Interviewer: What surface of the target does this binder cover?

Designer: A helix and the neighbouring strand and loops of a response regulator receiver domain-containing protein from Cyclobacterium. All structures and binding changes here are computed, and none is confirmed by measurement.

Interviewer: The target sequence is: MEKRIFDLGGKKLLIVDDDPVVRLLLKITLTSWKNTLFEVAADGAAALKRVATTGYDLILMDLQMPVLDGFETARAIRSGQVGISNQNIPIIAISADLSEGAKAKCLHLGIDEFLLKPLDTTTLYGSIQFQLGDRLRPGNLG

The starting minibinder, our first template, is: MTKREKEALYVKEWLLQLIEEAGILNGDSLRIVYEFYFIARDMSDEEFAEIVESIKEETDVDLDLDDYDFLLN

This is the structural model for those sequences.
Amino acid sequence: MEKRIFDLGGKKLLIVDDDPVVRLLLKITLTSWKNTLFEVAADGAAALKRVATTGYDLILMDLQMPVLDGFETARAIRSGQVGISNQNIPIIAISADLSEGAKAKCLHLGIDEFLLKPLDTTTLYGSIQFQLGDRLRPGNLG
Amino acid sequence: MTKREKEALYVKEWLLQLIEEAGILNGDSLRIVYEFYFIARDMSDEEFAEIVESIKEETDVDLDLDDYDFLLN
């Protein structure tokens, strides 16, 4: 029998999106998943503050945000600005727009995957699972 | 319907209104809300209360689950 239970084995995610309705949709999506921890941030600056103080296994990040956008946020993480141990956290970018310029910037910043809004739950789970299974060794504690 | 089933239905209908007003109502967002609805019916009281608090925090709306009798229709 095919199961519809998604399970991340105790991994913790950070969701970064400035749209309160999108954040809410992602919250209810992840709440349905087993053994899945998550926190949210409303912009890139809030995200960097959280990453500096909390170990996350993966970041879901909107690219177009006010204050600090997703590209700038990814750059700050990859540069070690919020800790060397956090430099390699898998980042999945989420965008309403898949322009060639946006994709090129993602590649240059080491953003690991790019998903188009609106998100399909099965696609999201598969992408998260792939990044968690194949990600480079993070500096997080085991 | 049980109290939790009525609560889940109320939250579902409210979420649908929210995503419609935000202009992101589509097949995927509908599916997400419906999947949540079915899971919410079986959530612990603690888990469900956390979701209600998240809704109130994200949308600045006073969601009163006890006032809503619409769940029968």
């Amino acid at each position: 029998m095919e199961k519809r239970i998604f399970d991340l084995g105790g991994k913790k995610l950070l969701i970064v999106d400035d749209d309160p309705v999108v954040r809410l949709l992602l919250k209810i999506t992840l709440t349905s998943w087993k053994n899945t921890l998550f926190e949210v941030a409303a912009d890139g600056a809030a995200a960097l503050k959280r990453v500096a103080t909390t170990g996350y296994d993966l970041i879901l990040m909107d690219l177009q945000m006010p204050v600090l956008d997703g590209f700038e946020t990814a750059r700050a993480i990859r540069s070690g600005q919020v800790g060397i141990s956090n430099q390699n956290i898998p980042i999945i970018a989420i965008s309403a727009d898949l322009s060639e310029g946006a994709k090129a910037k993602c590649l240059h910043l080491g953003i690991d995957e790019f998903l188009l809004k609106p998100l399909d739950t099965t696609t999201l789970y598969g992408s998260i699972q792939f990044q968690l299974g194949d990600r480079l060794r993070p500096g997080n504690l085991g | 319907m049980t109290k939790r089933e009525k609560e889940a239905l109320y939250v579902k209908e409210w979420l649908l209104q929210l995503i419609e007003e935000a202009g992101i109502l589509n097949g995927d967002s509908l599916r997400i809300v419906y999947e949540f609805y079915f899971i919410a019916r079986d959530m612990s009281d603690e888990e469900f209360a956390e979701i209600v608090e998240s809704i109130k925090e994200e949308t600045d709306v006073d969601l009163d689950l006890d006032d809503y009798d619409f769940l029968l229709n």

Tighter or looser binding after Glu50Arg, in the binder's third helix?

Designer: Neither, really, by prediction. Neither version docks convincingly, so there are no contacts to compare, and the template stays.

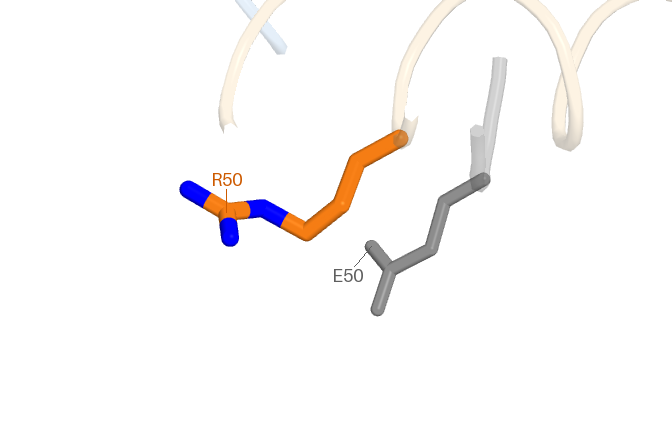
Glu50Arg, with the old side chain gray and the new one orange; target residues, blue in close-ups, are too distant to appear. Each close-up shows one of several predicted models, with close polar atoms joined by dashes; the text goes by what most predictions agree on, which may be fewer bonds.

Interviewer: Does Ser54Gly, in the same helix, sacrifice binding strength?

Designer: Yes, predicted strength falls. Neither version has a reliable placement, though glycine's flexibility may destabilize the helix.

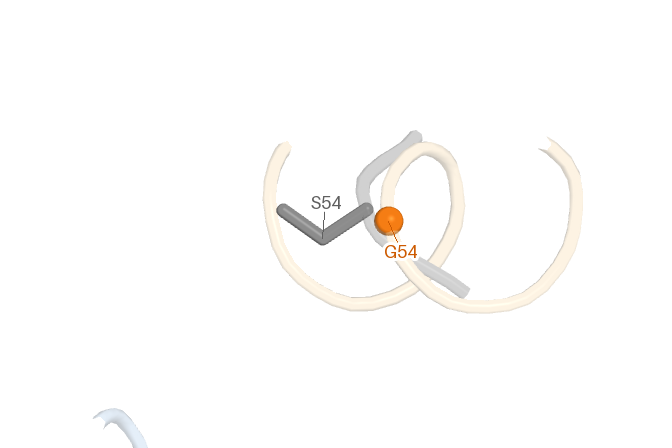
Ser54Gly, with the old binder laid onto the new pose and no target residue nearby.

Interviewer: Does the Glu58Asn mutant, further along that helix, bind less or more avidly than the template?

Designer: Less avidly, as modelled. The docking remains uncertain, so contacts cannot explain it.

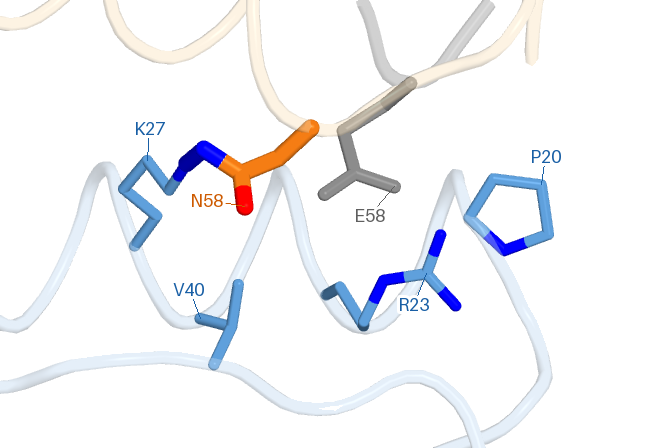
Glu58Asn beside target Pro20, Arg23, Lys27 and Val40.

Interviewer: Does Asp28Val, in the second helix, make it bind more tightly?

Designer: Yes, far more tightly in the prediction, and this becomes the template. A well-defined complex appears, with the valine against target Leu25 and Leu26. Burying a charged aspartate beside those leucines is probably costly, whereas valine suits them.

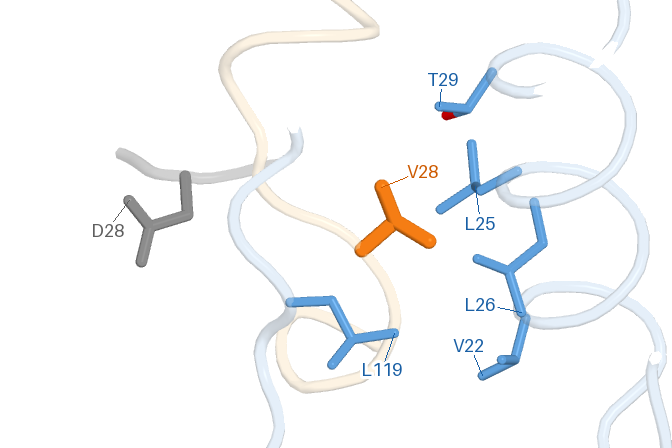
Asp28Val near target Leu25, Leu26 and Leu119, with the old binder laid onto the new pose.

Interviewer: What would you expect from Ser54Asn?

Designer: Expect weaker binding, likely. Serine rests against target Lys27; asparagine keeps that contact and adds a hydrogen bond to target Thr31. However, binder Ile32 loses target Thr29, so the new bond may come at the expense of fit elsewhere.

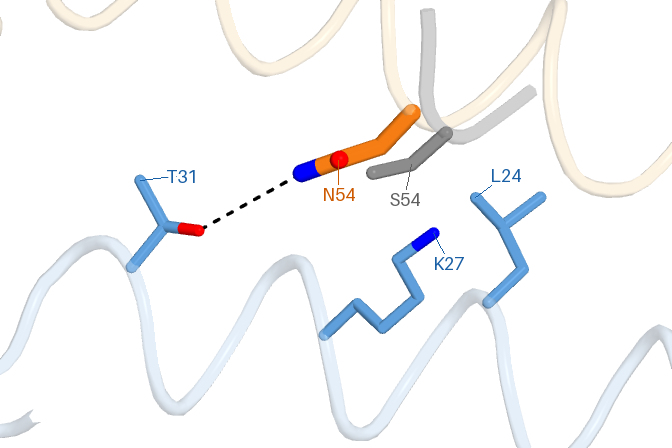
Ser54Asn beside target Leu24, Lys27 and Thr31.

Interviewer: Is Gly27Ile together with Glu58Ser tolerated without loss of affinity?

Designer: No, predicted affinity drops sharply, and the docking becomes uncertain. In the template, binder Gly27, in the second helix, makes a backbone hydrogen bond with target Leu119, while binder Glu58 forms salt bridges with target Arg23 and Lys27. Isoleucine may crowd the backbone pairing, and serine lacks the charge, but the two effects cannot be separated.

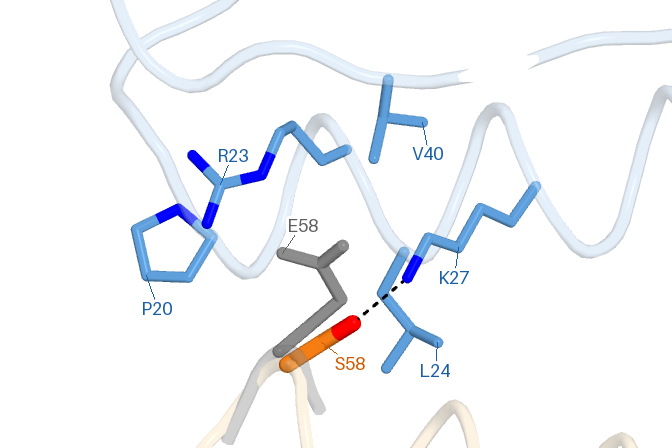
Glu58Ser near target Pro20, Arg23, Leu24 and Lys27.

Interviewer: Tighter or looser after Ile24Tyr, in the loop following the first helix?

Designer: Neither, really, as computed, so isoleucine stays. It touches target Val21; tyrosine also reaches target Val22 and hydrogen-bonds to target Asp19. Packing elsewhere is both gained and lost, including the loss of binder Leu15 against target Ile28, so the changes may cancel.

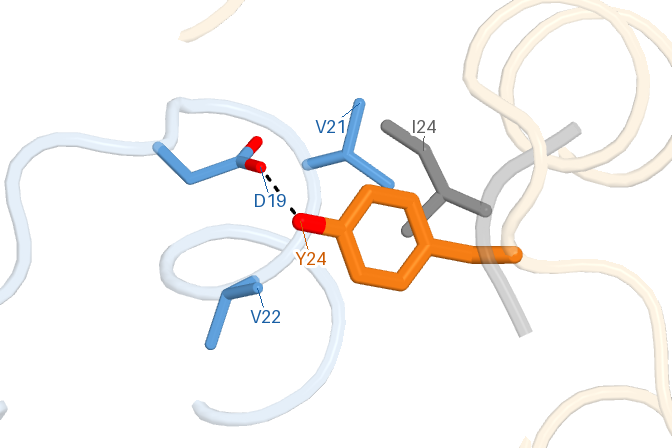
Ile24Tyr beside target Asp19, Val21 and Val22.

Interviewer: Does Ile39Met, in the second helix, sacrifice strength?

Designer: Yes, modelled strength declines. Both side chains meet target Ser32, but other contacts shift, with binder Leu18 leaving target Val21, for example. Flexible methionine may brace this spot less well than branched isoleucine.

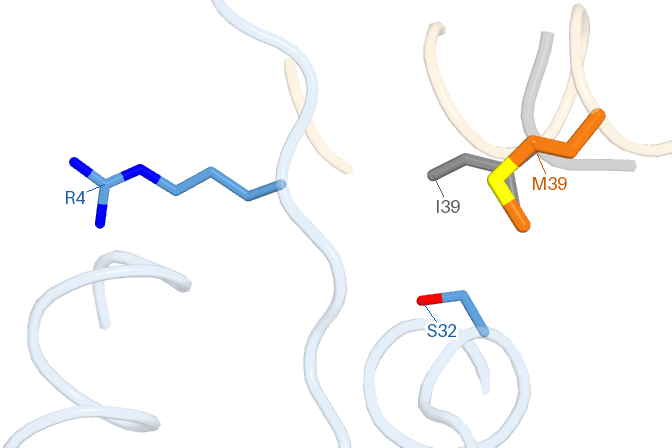
Ile39Met beside target Arg4 and Ser32.

Interviewer: Does a mutant combining Glu50Arg with the loop edit Asp60Gly bind less or more avidly?

Designer: More avidly, by prediction, and both edits enter the template. The contacts offer little explanation: arginine, like glutamate, only grazes target Thr31, and neither residue at binder position 60 holds a lasting contact. Both edits remove negative charge, but neither is tried alone on this template.

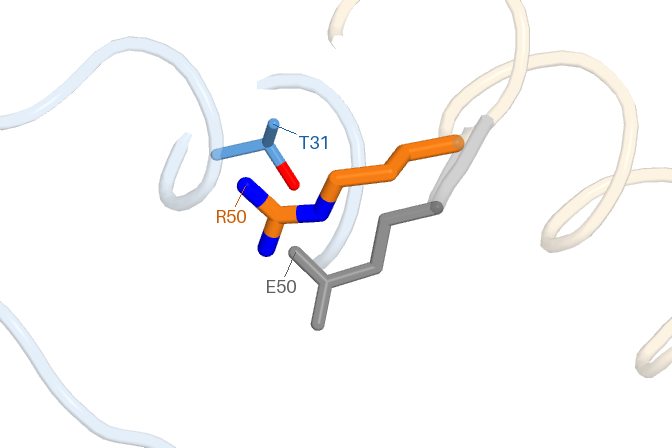
Glu50Arg beside target Thr31.

Interviewer: Does the Val33Phe mutant, edited in the second helix, bind more tightly than that template?

Designer: No, less tightly, in the model. Valine brushes target Leu25, while phenylalanine finds no steady partner. The ring may be too bulky to fit there.

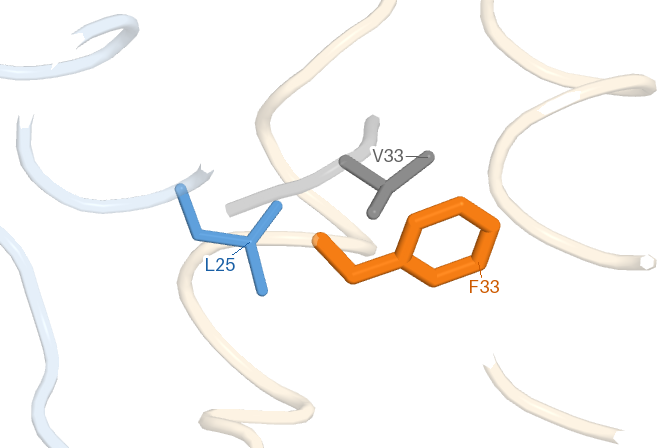
Val33Phe near target Leu25.

Interviewer: What would you expect from Ile51His, in the third helix?

Designer: Expect much weaker binding. Isoleucine lies against target Ile28 and Thr31, and histidine keeps only Thr31. Binder Glu35 also loses its hydrogen bond to target Thr121. A polar ring is probably a poor cover for this hydrophobic spot.

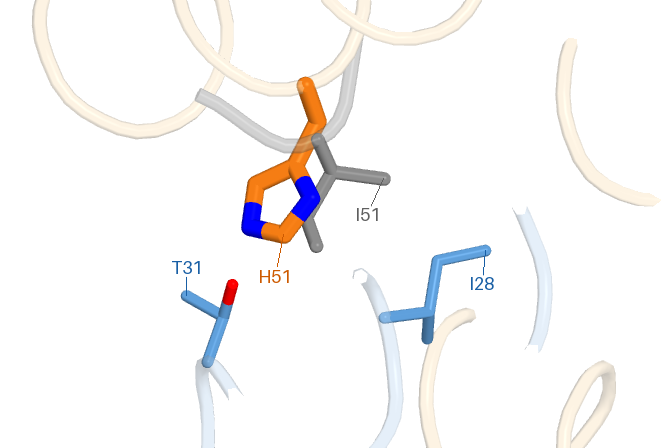
Ile51His beside target Ile28 and Thr31.

Interviewer: Is the pair Asn26Met and Glu35Leu tolerated?

Designer: No, much of the predicted affinity is lost, along with any reliable placement. In the template, the binder's loop residue Asn26 touches target Pro118, and its second-helix Glu35 bonds to target Thr121. Leucine's side chain cannot make that hydrogen bond, though either edit could be responsible.

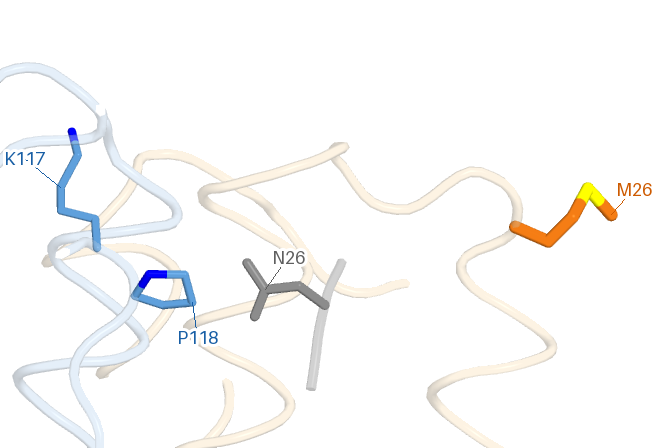
Asn26Met near target Lys117 and Pro118, with the mutant laid onto the template's pose.

Interviewer: Tighter or looser after Leu18Ile, in the first helix?

Designer: Looser, as computed. Both residues touch target Val21, but the salt bridge from binder Arg31 to target Asp120 disappears. Branching closer to the backbone may nudge the helices.

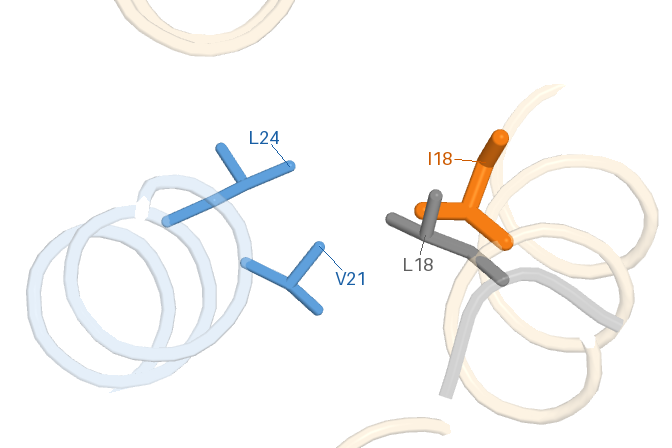
Leu18Ile beside target Val21 and Leu24.

Interviewer: Does Ile24Tyr sacrifice strength on the present template?

Designer: No, predicted strength improves, and tyrosine is kept. Again it extends the contact with target Val21 to Val22 and hydrogen-bonds to target Asp19. This time binder Ile32 gains target Ile28 and the earlier packing losses do not recur, although binder Glu35 loses its hydrogen bond. The edit's value apparently depends on the background, which now includes binder Arg50 and Gly60.

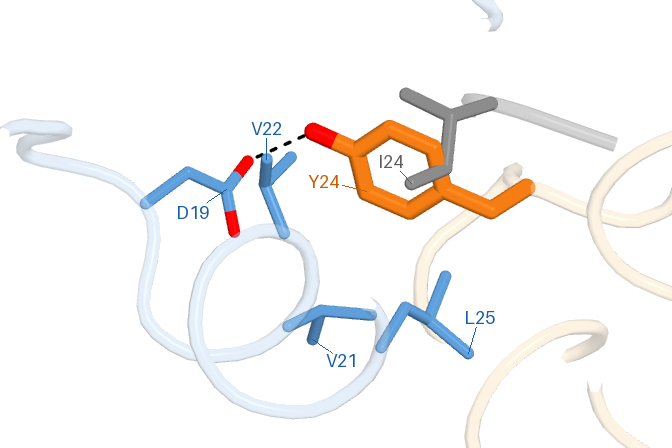
Ile24Tyr beside target Asp19, Val21, Val22 and Leu25.

Interviewer: Does the first-helix mutant Ile19Leu bind less or more avidly?

Designer: More avidly, the model predicts, and it becomes the template. Either residue sits against target Leu25, but now binder Ser29 joins it there and binder Arg50 settles onto target Thr31. Leucine's shape may let the binder seat more closely.

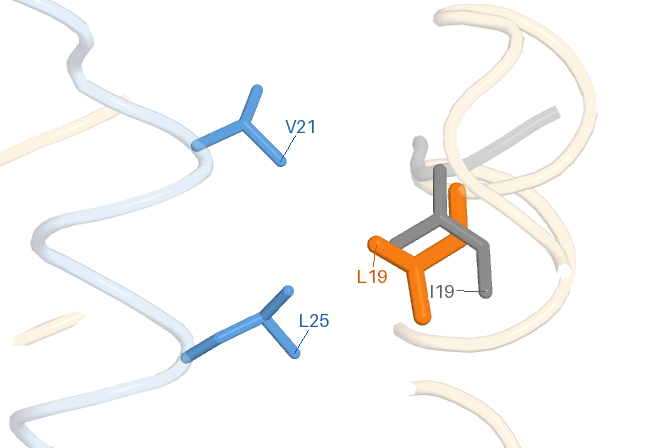
Ile19Leu beside target Val21 and Leu25.

Interviewer: Does the Arg50Asp mutant bind more tightly than the template?

Designer: No, less tightly, by prediction. Arginine lies against target Thr31 and Phe38, despite the like charge of target Lys27 nearby. Aspartate makes no lasting contact, and binder Ile32 loses target Leu25 and Ile28. Reach seems to matter more here than complementary charge.

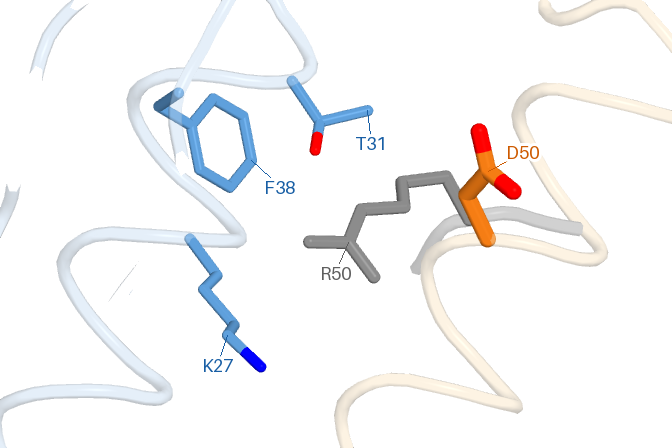
Arg50Asp near target Lys27, Thr31 and Phe38.

Interviewer: Which design comes out best overall?

Designer: The one carrying Ile19Leu, Ile24Tyr, Asp28Val, Glu50Arg and Asp60Gly, predicted to bind far better than the start, with a confidently modelled interface.

Its sequence is: MTKREKEALYVKEWLLQLLEEAGYLNGVSLRIVYEFYFIARDMSDEEFARIVESIKEETGVDLDLDDYDFLLN

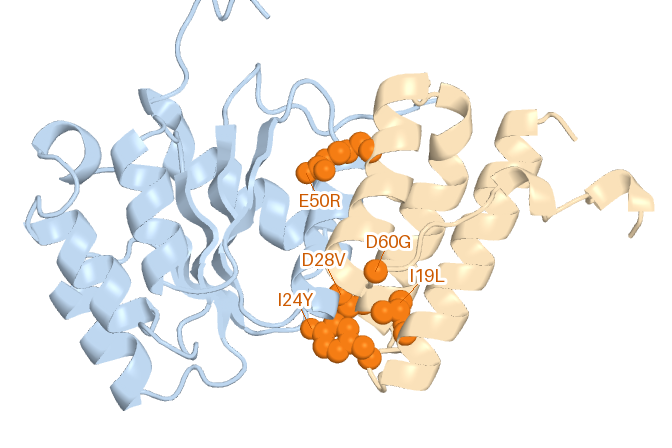
The final complex, with the target pale blue, the binder pale orange and side chains that differ from the start as orange spheres.

Interviewer: So what does this target want from a binder?

Designer: The predictions favor hydrophobic cover along the target helix: binder Leu19 and Ile32 on target Leu25, and binder Leu15, Ile32, Phe36 and Ile51 around target Ile28. Binder position 28 favors valine over aspartate, and in the final model it lies against target Pro118 and Asp120. Binder Tyr24 covers target Val21, though its benefit depends on the other edits.

Around that core, they favor binder Glu58 pairing with target Arg23 and Lys27, binder Glu35 bonding to target Thr121, and a long arginine at binder position 50. Binder Glu47 and Glu57 add salt bridges to target Arg4 and Lys27 respectively, though no mutant probes them.

On the binder, the predictions disfavor histidine at 51, aspartate at 50, phenylalanine at 33, and glycine or asparagine in place of Ser54. Even Leu18Ile and Ile39Met lower predicted binding, so side-chain shape appears to matter alongside hydrophobicity.